# Editing an antibody Fv against 4a-hydroxytetrahydrobiopterin dehydratase

The target is 4a-hydroxytetrahydrobiopterin dehydratase from unclassified Pelagibacteraceae, possibly a single domain of the protein.

Target sequence: MEDWPKDQQGRLSKVFTFKNYRKSFAFVSQVAMLAEKKNHHPEIILDYGKVTISLISHDVQKITERDLELATQIDKIYSA

Starting Fv: VH: QVQLVQSGAEVKKPGASVKVSCKASGYTFTTSLIHWVRQAPGQGLEWMGWIDFDDGDTNYTQMFQGRVTMTRDTSISTAYMEVSRLRSDDTAVYYCARYYYDSSTLTLGLVWGKGTTVTVSS VL: QSALTQPPSASGSPGQSVTISCTGTSSDVENLDYVSWYQQHPGKAPKLMIYEESERSSGVPDRFSGSKSGNTASLTVSGLQAEDEADYYCSSLNNDDQRVFGGGTKLTVL

The predicted pose of the binder on its target:
């Protein structure tokens, strides 16, 4: 599994691909529920067959351990 | 593999300052934050704050606000932590630490320097 | 005094299980947010064992497990081995998202 590259805004940003919109939406739903449980909310962009997740800790505008922890869980959801 | 190499032990008198270095080697950067943690002899761990290696921003605990200064030199991949107006209770081992993402196991890791012993005595 | 309370010591015999508690005692940490556990052998830097209450860090054997219930987090070491003798610290983020450590627990393997 690739590391999460930084985007031009300095966020951890990763693109996840899927066969169709239904699978992409299911992934978004799982990530959204995880974000609610952890009270830490990424930007989620849903396209057909593609989901882009971007992480940053807004209170300090930095990539903190909270972002890394959430990234590990998001990758586990995708790999399952 | 990421390594954090810290400067050697320091002996200081009360009222002086100490500057500890932490050089990152290896190439894996999922976060630019470098954390500093200290441990007094026979005592527990105390988080001091972090510096963002990319832009130099800092976040200090209230206990250290006004006495701690964290800086970095990007040209040599080195972060610094300085404590001023040293007291005897600043005697401790000072660690730098950095989180990393282990993509092979999908887990969070934390790399520590070996620590720098600072002794404050008259 | 640490806002995260740990017992100062714990002990067990080889092959047994030991559980170390970590309790948030102030309003700043009582909800226990992003709990981590660290192992520290004498003269060594700490090692991250558990993060986010129950997730094992890379290379940590599965006999180390973490959990949280209410204002108390727990580290359980099963199948105790001699090398598990060390100091163990918990940590939590406070309301300002700064990390606070517990006072530590010295684990002795009898």

The site spans the target's N-terminal loop, the loop around Lys62, and the following helix, which carries Glu65, Arg66, Leu68 and Asp75. Binder residues are marked HC (heavy chain) or LC (light chain); unmarked residues are the target's. Numbering is sequential along each chain.

All structures and binding outcomes here are computed, not measured. Each variant is built on the best design so far and compared with it.

## HC Thr30Trp, LC Glu53Trp

Predicted affinity is about unchanged, and neither edit is kept. In CDR-H1, HC Trp30 rests against Asp3, Trp4 and Leu68, where threonine only grazed the target. In CDR-L2, LC Trp53 gives up a salt bridge to Lys38, so gain and loss may cancel.

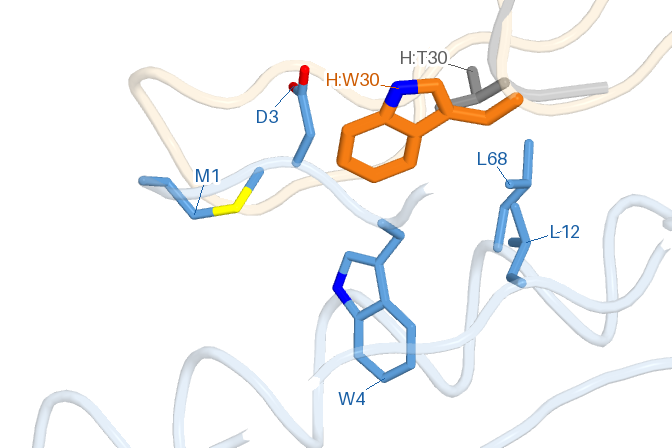
HC Thr30Trp near target Asp3, Trp4 and Leu68, with the old side chain gray, the new one orange and target residues blue. Here and below, any dashes link polar atoms that lie close in one sampled model; the text counts only contacts that most of the models share.

## HC Thr31Arg, HC Asp54Gln, LC Leu93Ile

Computed binding drops sharply, and no reliable pose emerges. HC Thr31 had hydrogen-bonded to the Ile63 backbone, HC Asp54 had paired with Lys6, and LC Leu93 had lain against Arg66. Adding positive charge and removing negative charge near Lys6 may be responsible.

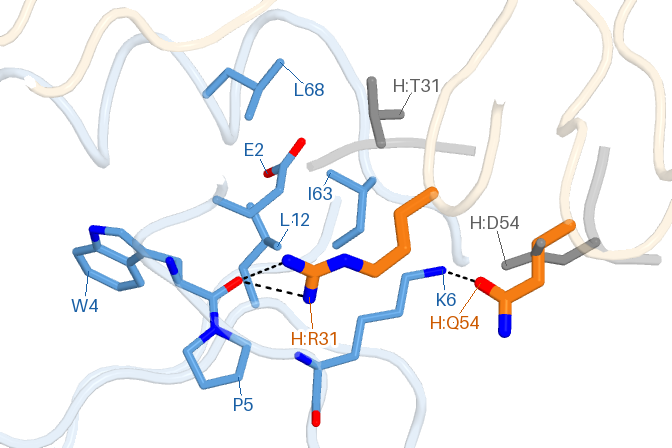
HC Thr31Arg and Asp54Gln with target Lys6, Ile63 and Leu68.

## HC Tyr99Leu, HC Tyr101His, LC Leu93Glu

The modelled interface deteriorates badly, leaving the Fv's placement uncertain. In CDR-H3, HC Tyr99 had covered Glu65, while HC Tyr101 contacted Trp4 and Thr72 and hydrogen-bonded to Asp75. Shorter side chains may not reach these partners, though the LC edit cannot be judged separately.

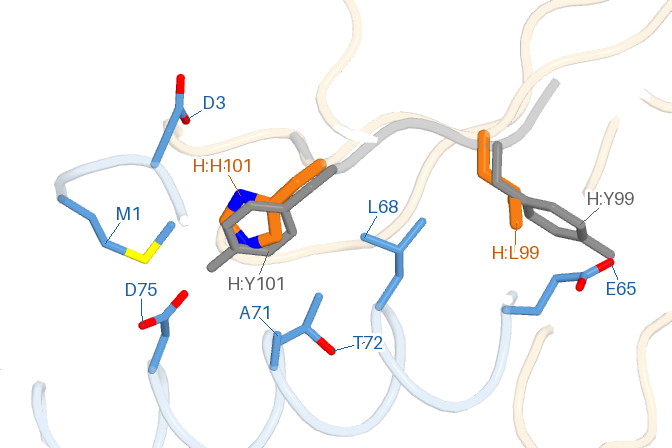
HC Tyr101His and Tyr99Leu with target Glu65, Thr72 and Asp75.

## HC Thr30Asn, HC Ser32Lys, HC Leu108Pro

These edits are predicted to destabilize the complex severely, and no dependable pose results. Proline could distort CDR-H3 where HC Leu108 lay on Leu68 and Glu69. HC Lys32 also brings a like charge toward Lys6.

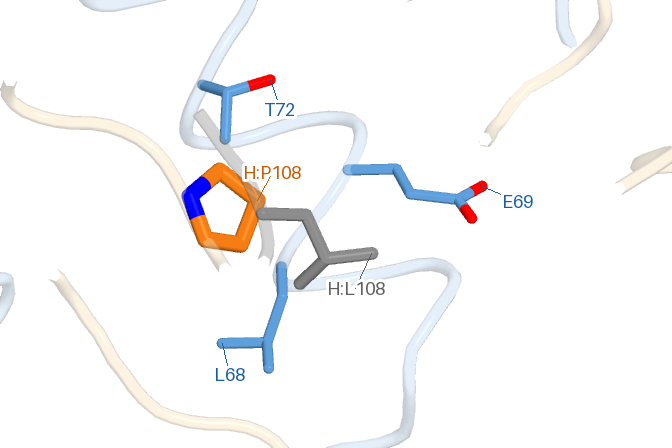
HC Leu108Pro, laid onto the earlier design's pose, with target Leu68, Glu69 and Thr72.

## HC Asp52Leu, LC Tyr34Asp

Predicted affinity is far lower, with no convincing docking. Leucine cannot keep the CDR-H2 salt bridge from HC Asp52 to Lys62. In CDR-L1, a ring that lay across Arg66 and Glu69 becomes a short acid, which Glu69 may repel.

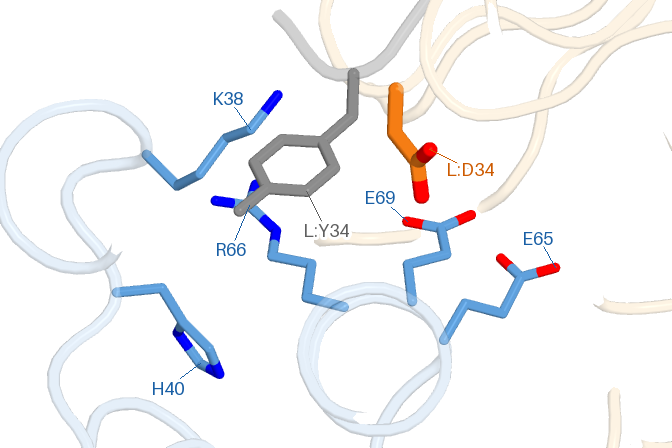
LC Tyr34Asp with target Glu65, Arg66 and Glu69.

## LC Asp33Thr, LC Tyr51Lys

Computed binding holds about level, and the edits are not carried forward. LC position 33 loses its salt bridge to Arg66, and framework position 51 now only brushes Glu69. HC Ser103 gains contact with Met1. Neither original contact seems essential.

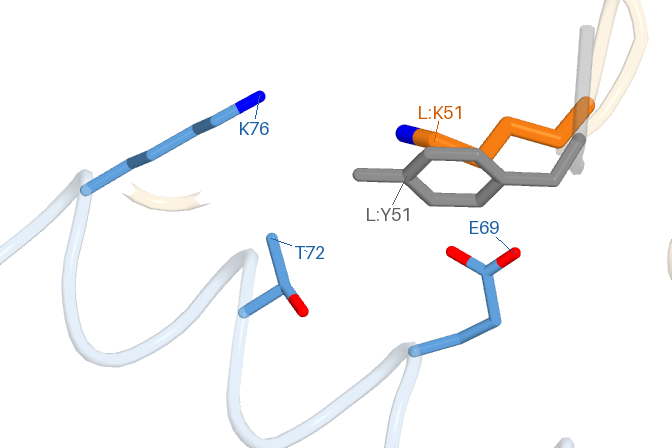
LC Tyr51Lys with target Glu69, Thr72 and Lys76.

## HC Tyr99Arg, HC Leu106Gln

The modelled interface deteriorates greatly, and the pose is unresolved. Arginine might seem to suit Glu65, but it replaces the flat ring that covered that residue. Glutamine makes a CDR-H3 contact with Met1, Asp75 and Lys76 more polar. Either could contribute.

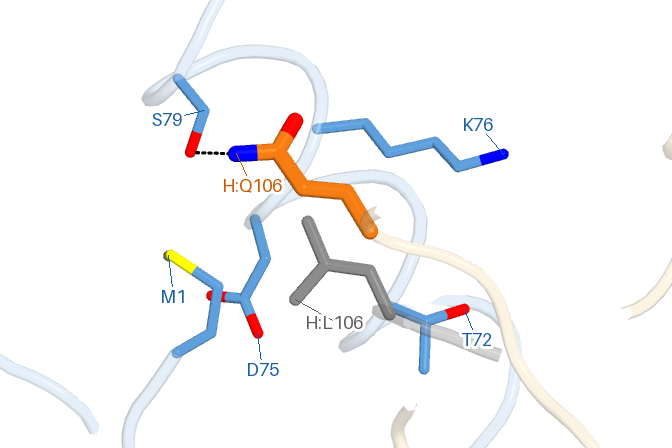
HC Leu106Gln with target Met1, Asp75 and Lys76.

## HC Asp55Tyr, HC Tyr99Trp, HC Tyr101Arg

Computed binding goes down. HC Trp99 still covers Glu65, and HC Arg101 forms salt bridges to Asp3 and Asp75 but loses the tyrosine's packing on Trp4 and Thr72. HC Tyr55 forfeits a salt bridge to Lys62, and HC Trp50 and Asp57 lose packing on that loop. The new charge pairs apparently do not compensate.

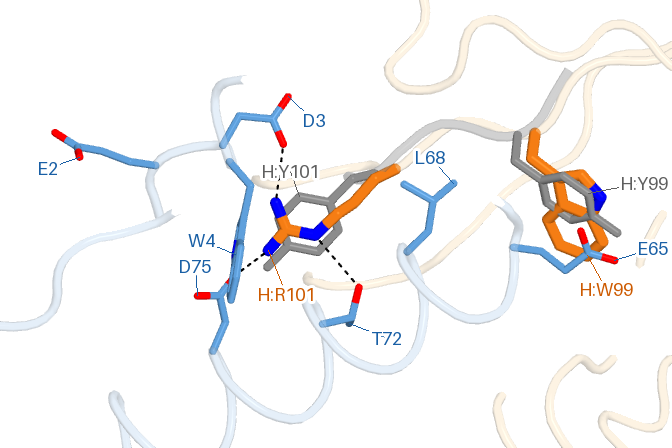
HC Tyr101Arg and Tyr99Trp with target Asp3, Glu65 and Asp75.

## HC Leu106Lys, LC Asp96Asn, LC Arg99Lys

Predicted affinity is essentially the same, so the starting Fv remains the best design so far. HC Lys106 retains contact with Asp75 but leaves Met1 and Lys76. In CDR-L3, LC Lys99 preserves the salt bridge to Glu65, and position 96 has no stable contact either way. This tolerance hints that HC Tyr99Arg was the costlier partner of Leu106Gln.

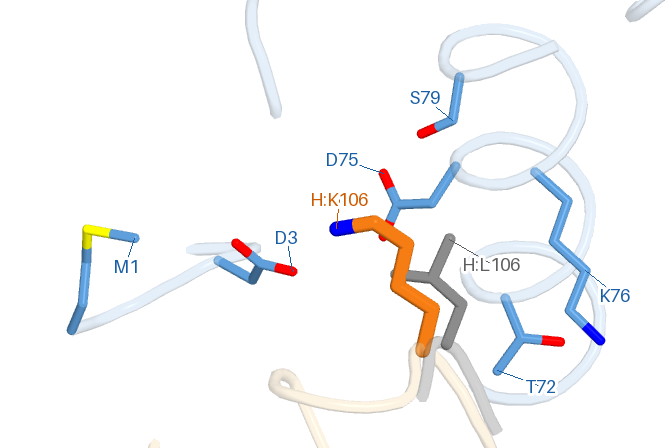
HC Leu106Lys with target Met1, Asp75 and Lys76.

## HC Asp52Arg, LC Leu93Tyr

The pair is predicted to destabilize the complex, and the pose is uncertain. Arginine reverses a charge that paired with Lys62, plausibly causing repulsion. Tyrosine may crowd the space beside Arg66 that LC Leu93 occupied.

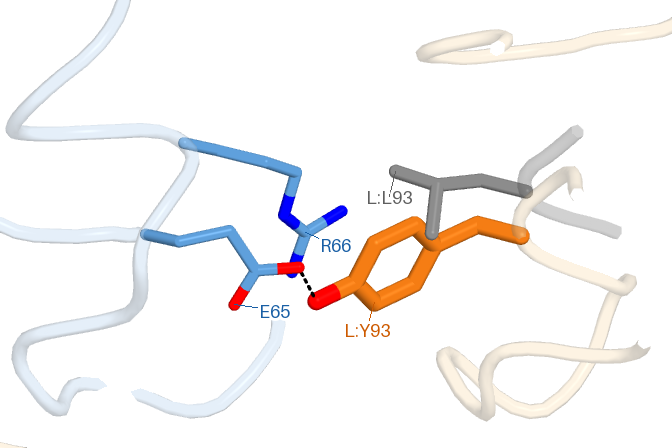
LC Leu93Tyr with target Glu65 and Arg66.

## HC Leu33Asp, HC Ser103Thr, LC Asp33Gln

Computed binding falls steeply, without a trustworthy pose. HC Ser103 only skimmed the N-terminus, and losing LC Asp33 was tolerated earlier. Suspicion therefore falls on HC Asp33, which puts a charge where leucine packed against Lys62 and Thr64.

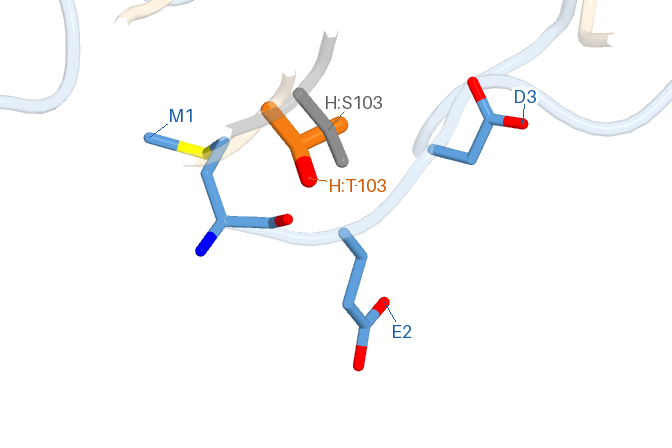
HC Ser103Thr with target Met1, Glu2 and Asp3.

## HC Asp52Tyr, LC Leu93Glu, LC Asp97Tyr

The modelled interface improves, and this variant becomes the best design so far. HC Tyr52 trades the Lys62 salt bridge for packing on Lys62 and Ile63. It also hydrogen-bonds to the Ile63 backbone, while HC Thr31 loses its own bond there.

In CDR-L3, LC Asp97 had paired with Arg66 but sat near the like-charged Asp59. Tyrosine hydrogen-bonds to Asp59 instead and spreads over Ser57, Val60, Thr64 and Arg66. LC Glu93 now supplies a salt bridge to Arg66, despite lying near Glu65. New hydrogen bonds also link HC His35 to Glu65 and the LC Asn94 backbone to Arg66. The edits may cooperate, since LC Leu93Glu also appeared in a much poorer variant.

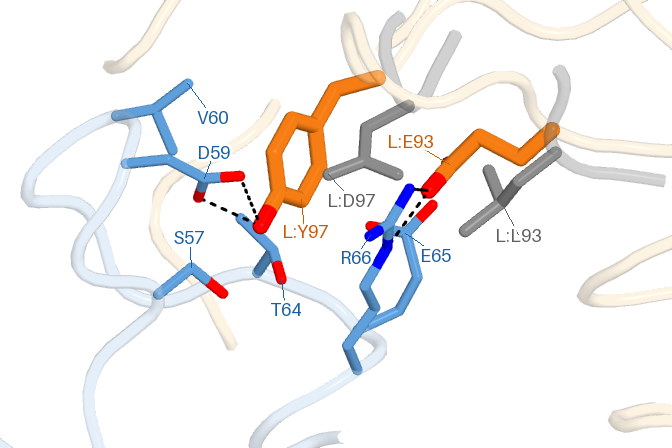
LC Asp97Tyr and Leu93Glu with target Asp59, Val60, Glu65 and Arg66.

## HC Phe29Leu, HC Tyr52Arg, LC Arg99Leu

Predicted affinity is much lower. HC Leu29 loses the phenylalanine's packing on Asp3, Leu12 and Leu68. HC Arg52 keeps the Ile63 backbone bond but sets a positive charge beside Lys62, from which HC Trp50 and Asp57 lose packing. LC Arg99 had only light contact with Glu65, so the HC edits are likelier causes.

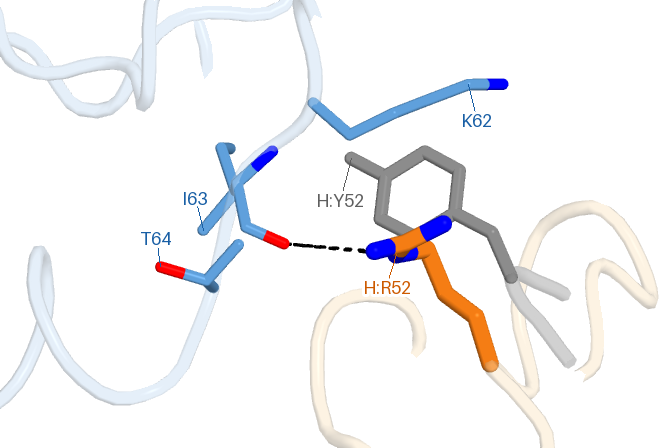
HC Tyr52Arg with target Lys62, Ile63 and Thr64.

## HC Tyr52Phe, LC Tyr34Ile, LC Glu93Asp

Computed binding goes down markedly. Lacking the hydroxyl, HC Phe52 stays on Lys62 but loses Ile63, although HC Thr31 regains its bond there. The shorter LC Asp93 loses the Arg66 salt bridge while remaining near Glu65, and the LC Asn94 bond disappears. LC Ile34 still contacts Arg66. Both the hydroxyl and the acid's reach may matter.

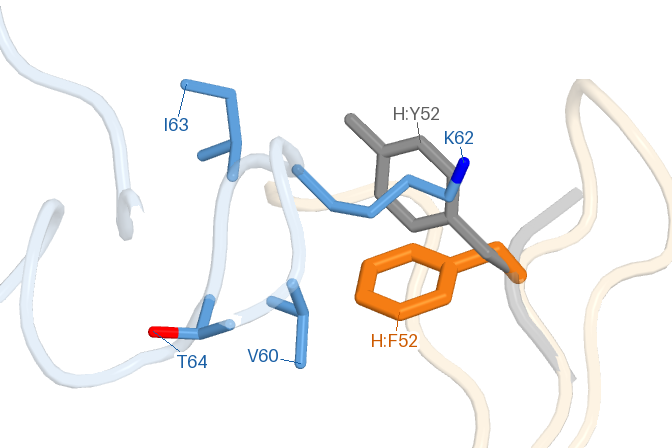
HC Tyr52Phe with target Val60, Lys62 and Ile63.

## HC Asp54Val, LC Asn94Tyr, LC Asn95Phe

The modelled interface deteriorates. HC Val54 cannot pair with Lys6, and the LC position 94 backbone no longer bonds to Arg66. The HC His35 bond to Glu65 also goes. None of the new side chains settles on the target, so polar contacts seem lost for no return.

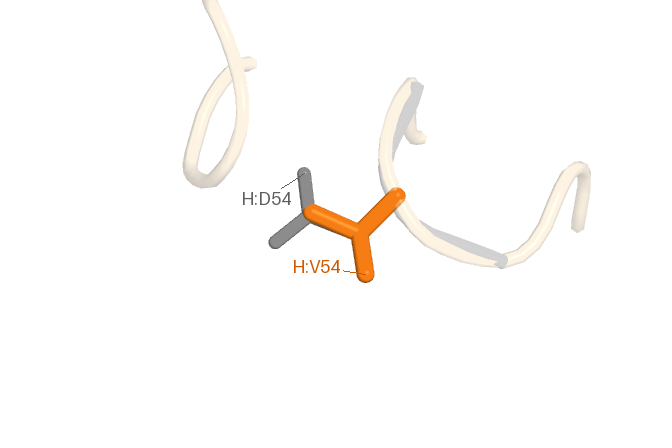
HC Asp54Val, with the old binder laid onto the new pose and no target residue close enough to draw.

## HC Ser32Tyr, LC Asn95Asp

Predicted affinity is higher, and both edits are kept. In CDR-H1, HC Tyr32 exchanges serine's hydrogen bond to Lys6 for packing on Lys6 and Ile63, while HC Leu108 gains Thr72. LC Asp95 only grazes Asp59, so the ring is the likelier contributor, though it is not tested alone.

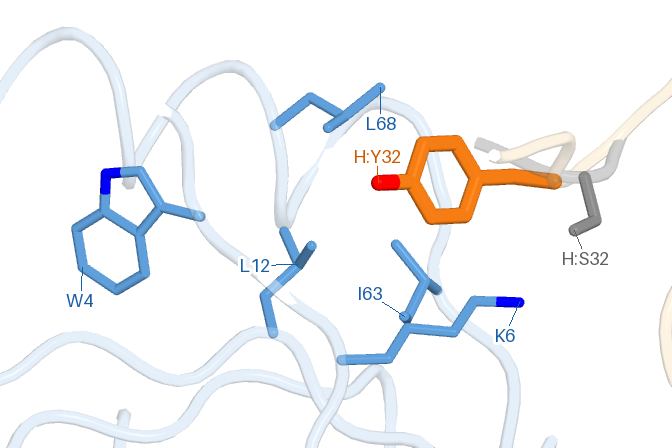
HC Ser32Tyr with target Trp4, Lys6 and Ile63.

## The best design

The overall best design carries HC Ser32Tyr and Asp52Tyr with LC Leu93Glu, Asn95Asp and Asp97Tyr. Its predicted binding is far better than the starting Fv's, and its interface is modelled with confidence.

Final Fv: VH: QVQLVQSGAEVKKPGASVKVSCKASGYTFTTYLIHWVRQAPGQGLEWMGWIYFDDGDTNYTQMFQGRVTMTRDTSISTAYMEVSRLRSDDTAVYYCARYYYDSSTLTLGLVWGKGTTVTVSS VL: QSALTQPPSASGSPGQSVTISCTGTSSDVENLDYVSWYQQHPGKAPKLMIYEESERSSGVPDRFSGSKSGNTASLTVSGLQAEDEADYYCSSENDDYQRVFGGGTKLTVL

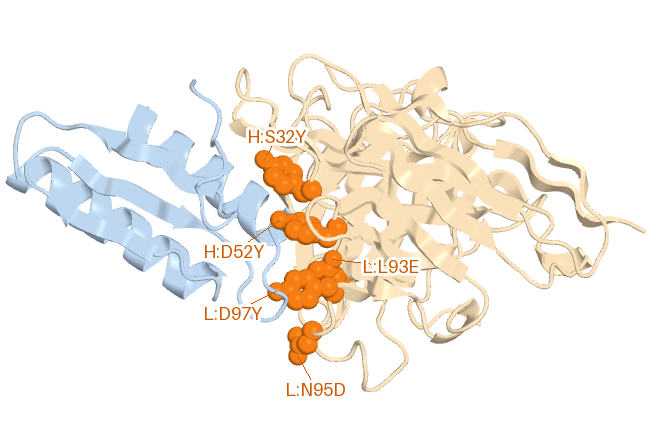
The final complex, with the target pale blue, the binder pale orange and side chains that differ from the start as orange spheres.

## What this target wants

Because edits came in groups, each preference is an inference. The predictions favor tyrosines at HC 32, HC 52 and LC 97, where rings can cover the target's loops and the nonpolar stems of its basic side chains. At HC 52 and LC 97, hydrogen bonds to Ile63 and Asp59 appear useful too.

They also favor acids facing the target's basic residues: HC Asp54 for Lys6, HC Asp55 and Asp57 for Lys62, and LC Glu93, long enough to reach Arg66. Along the helix, they favor retaining HC Tyr99, Tyr101 and Leu108, with HC Leu33 against Thr64. HC 106 and LC 33, 51 and 53 look more tolerant.

The predictions argue against positive charge near Lys6 or Lys62, an acid at HC 33, proline at HC 108, and replacing HC Tyr99 or Tyr101, even with a charge that complements the target.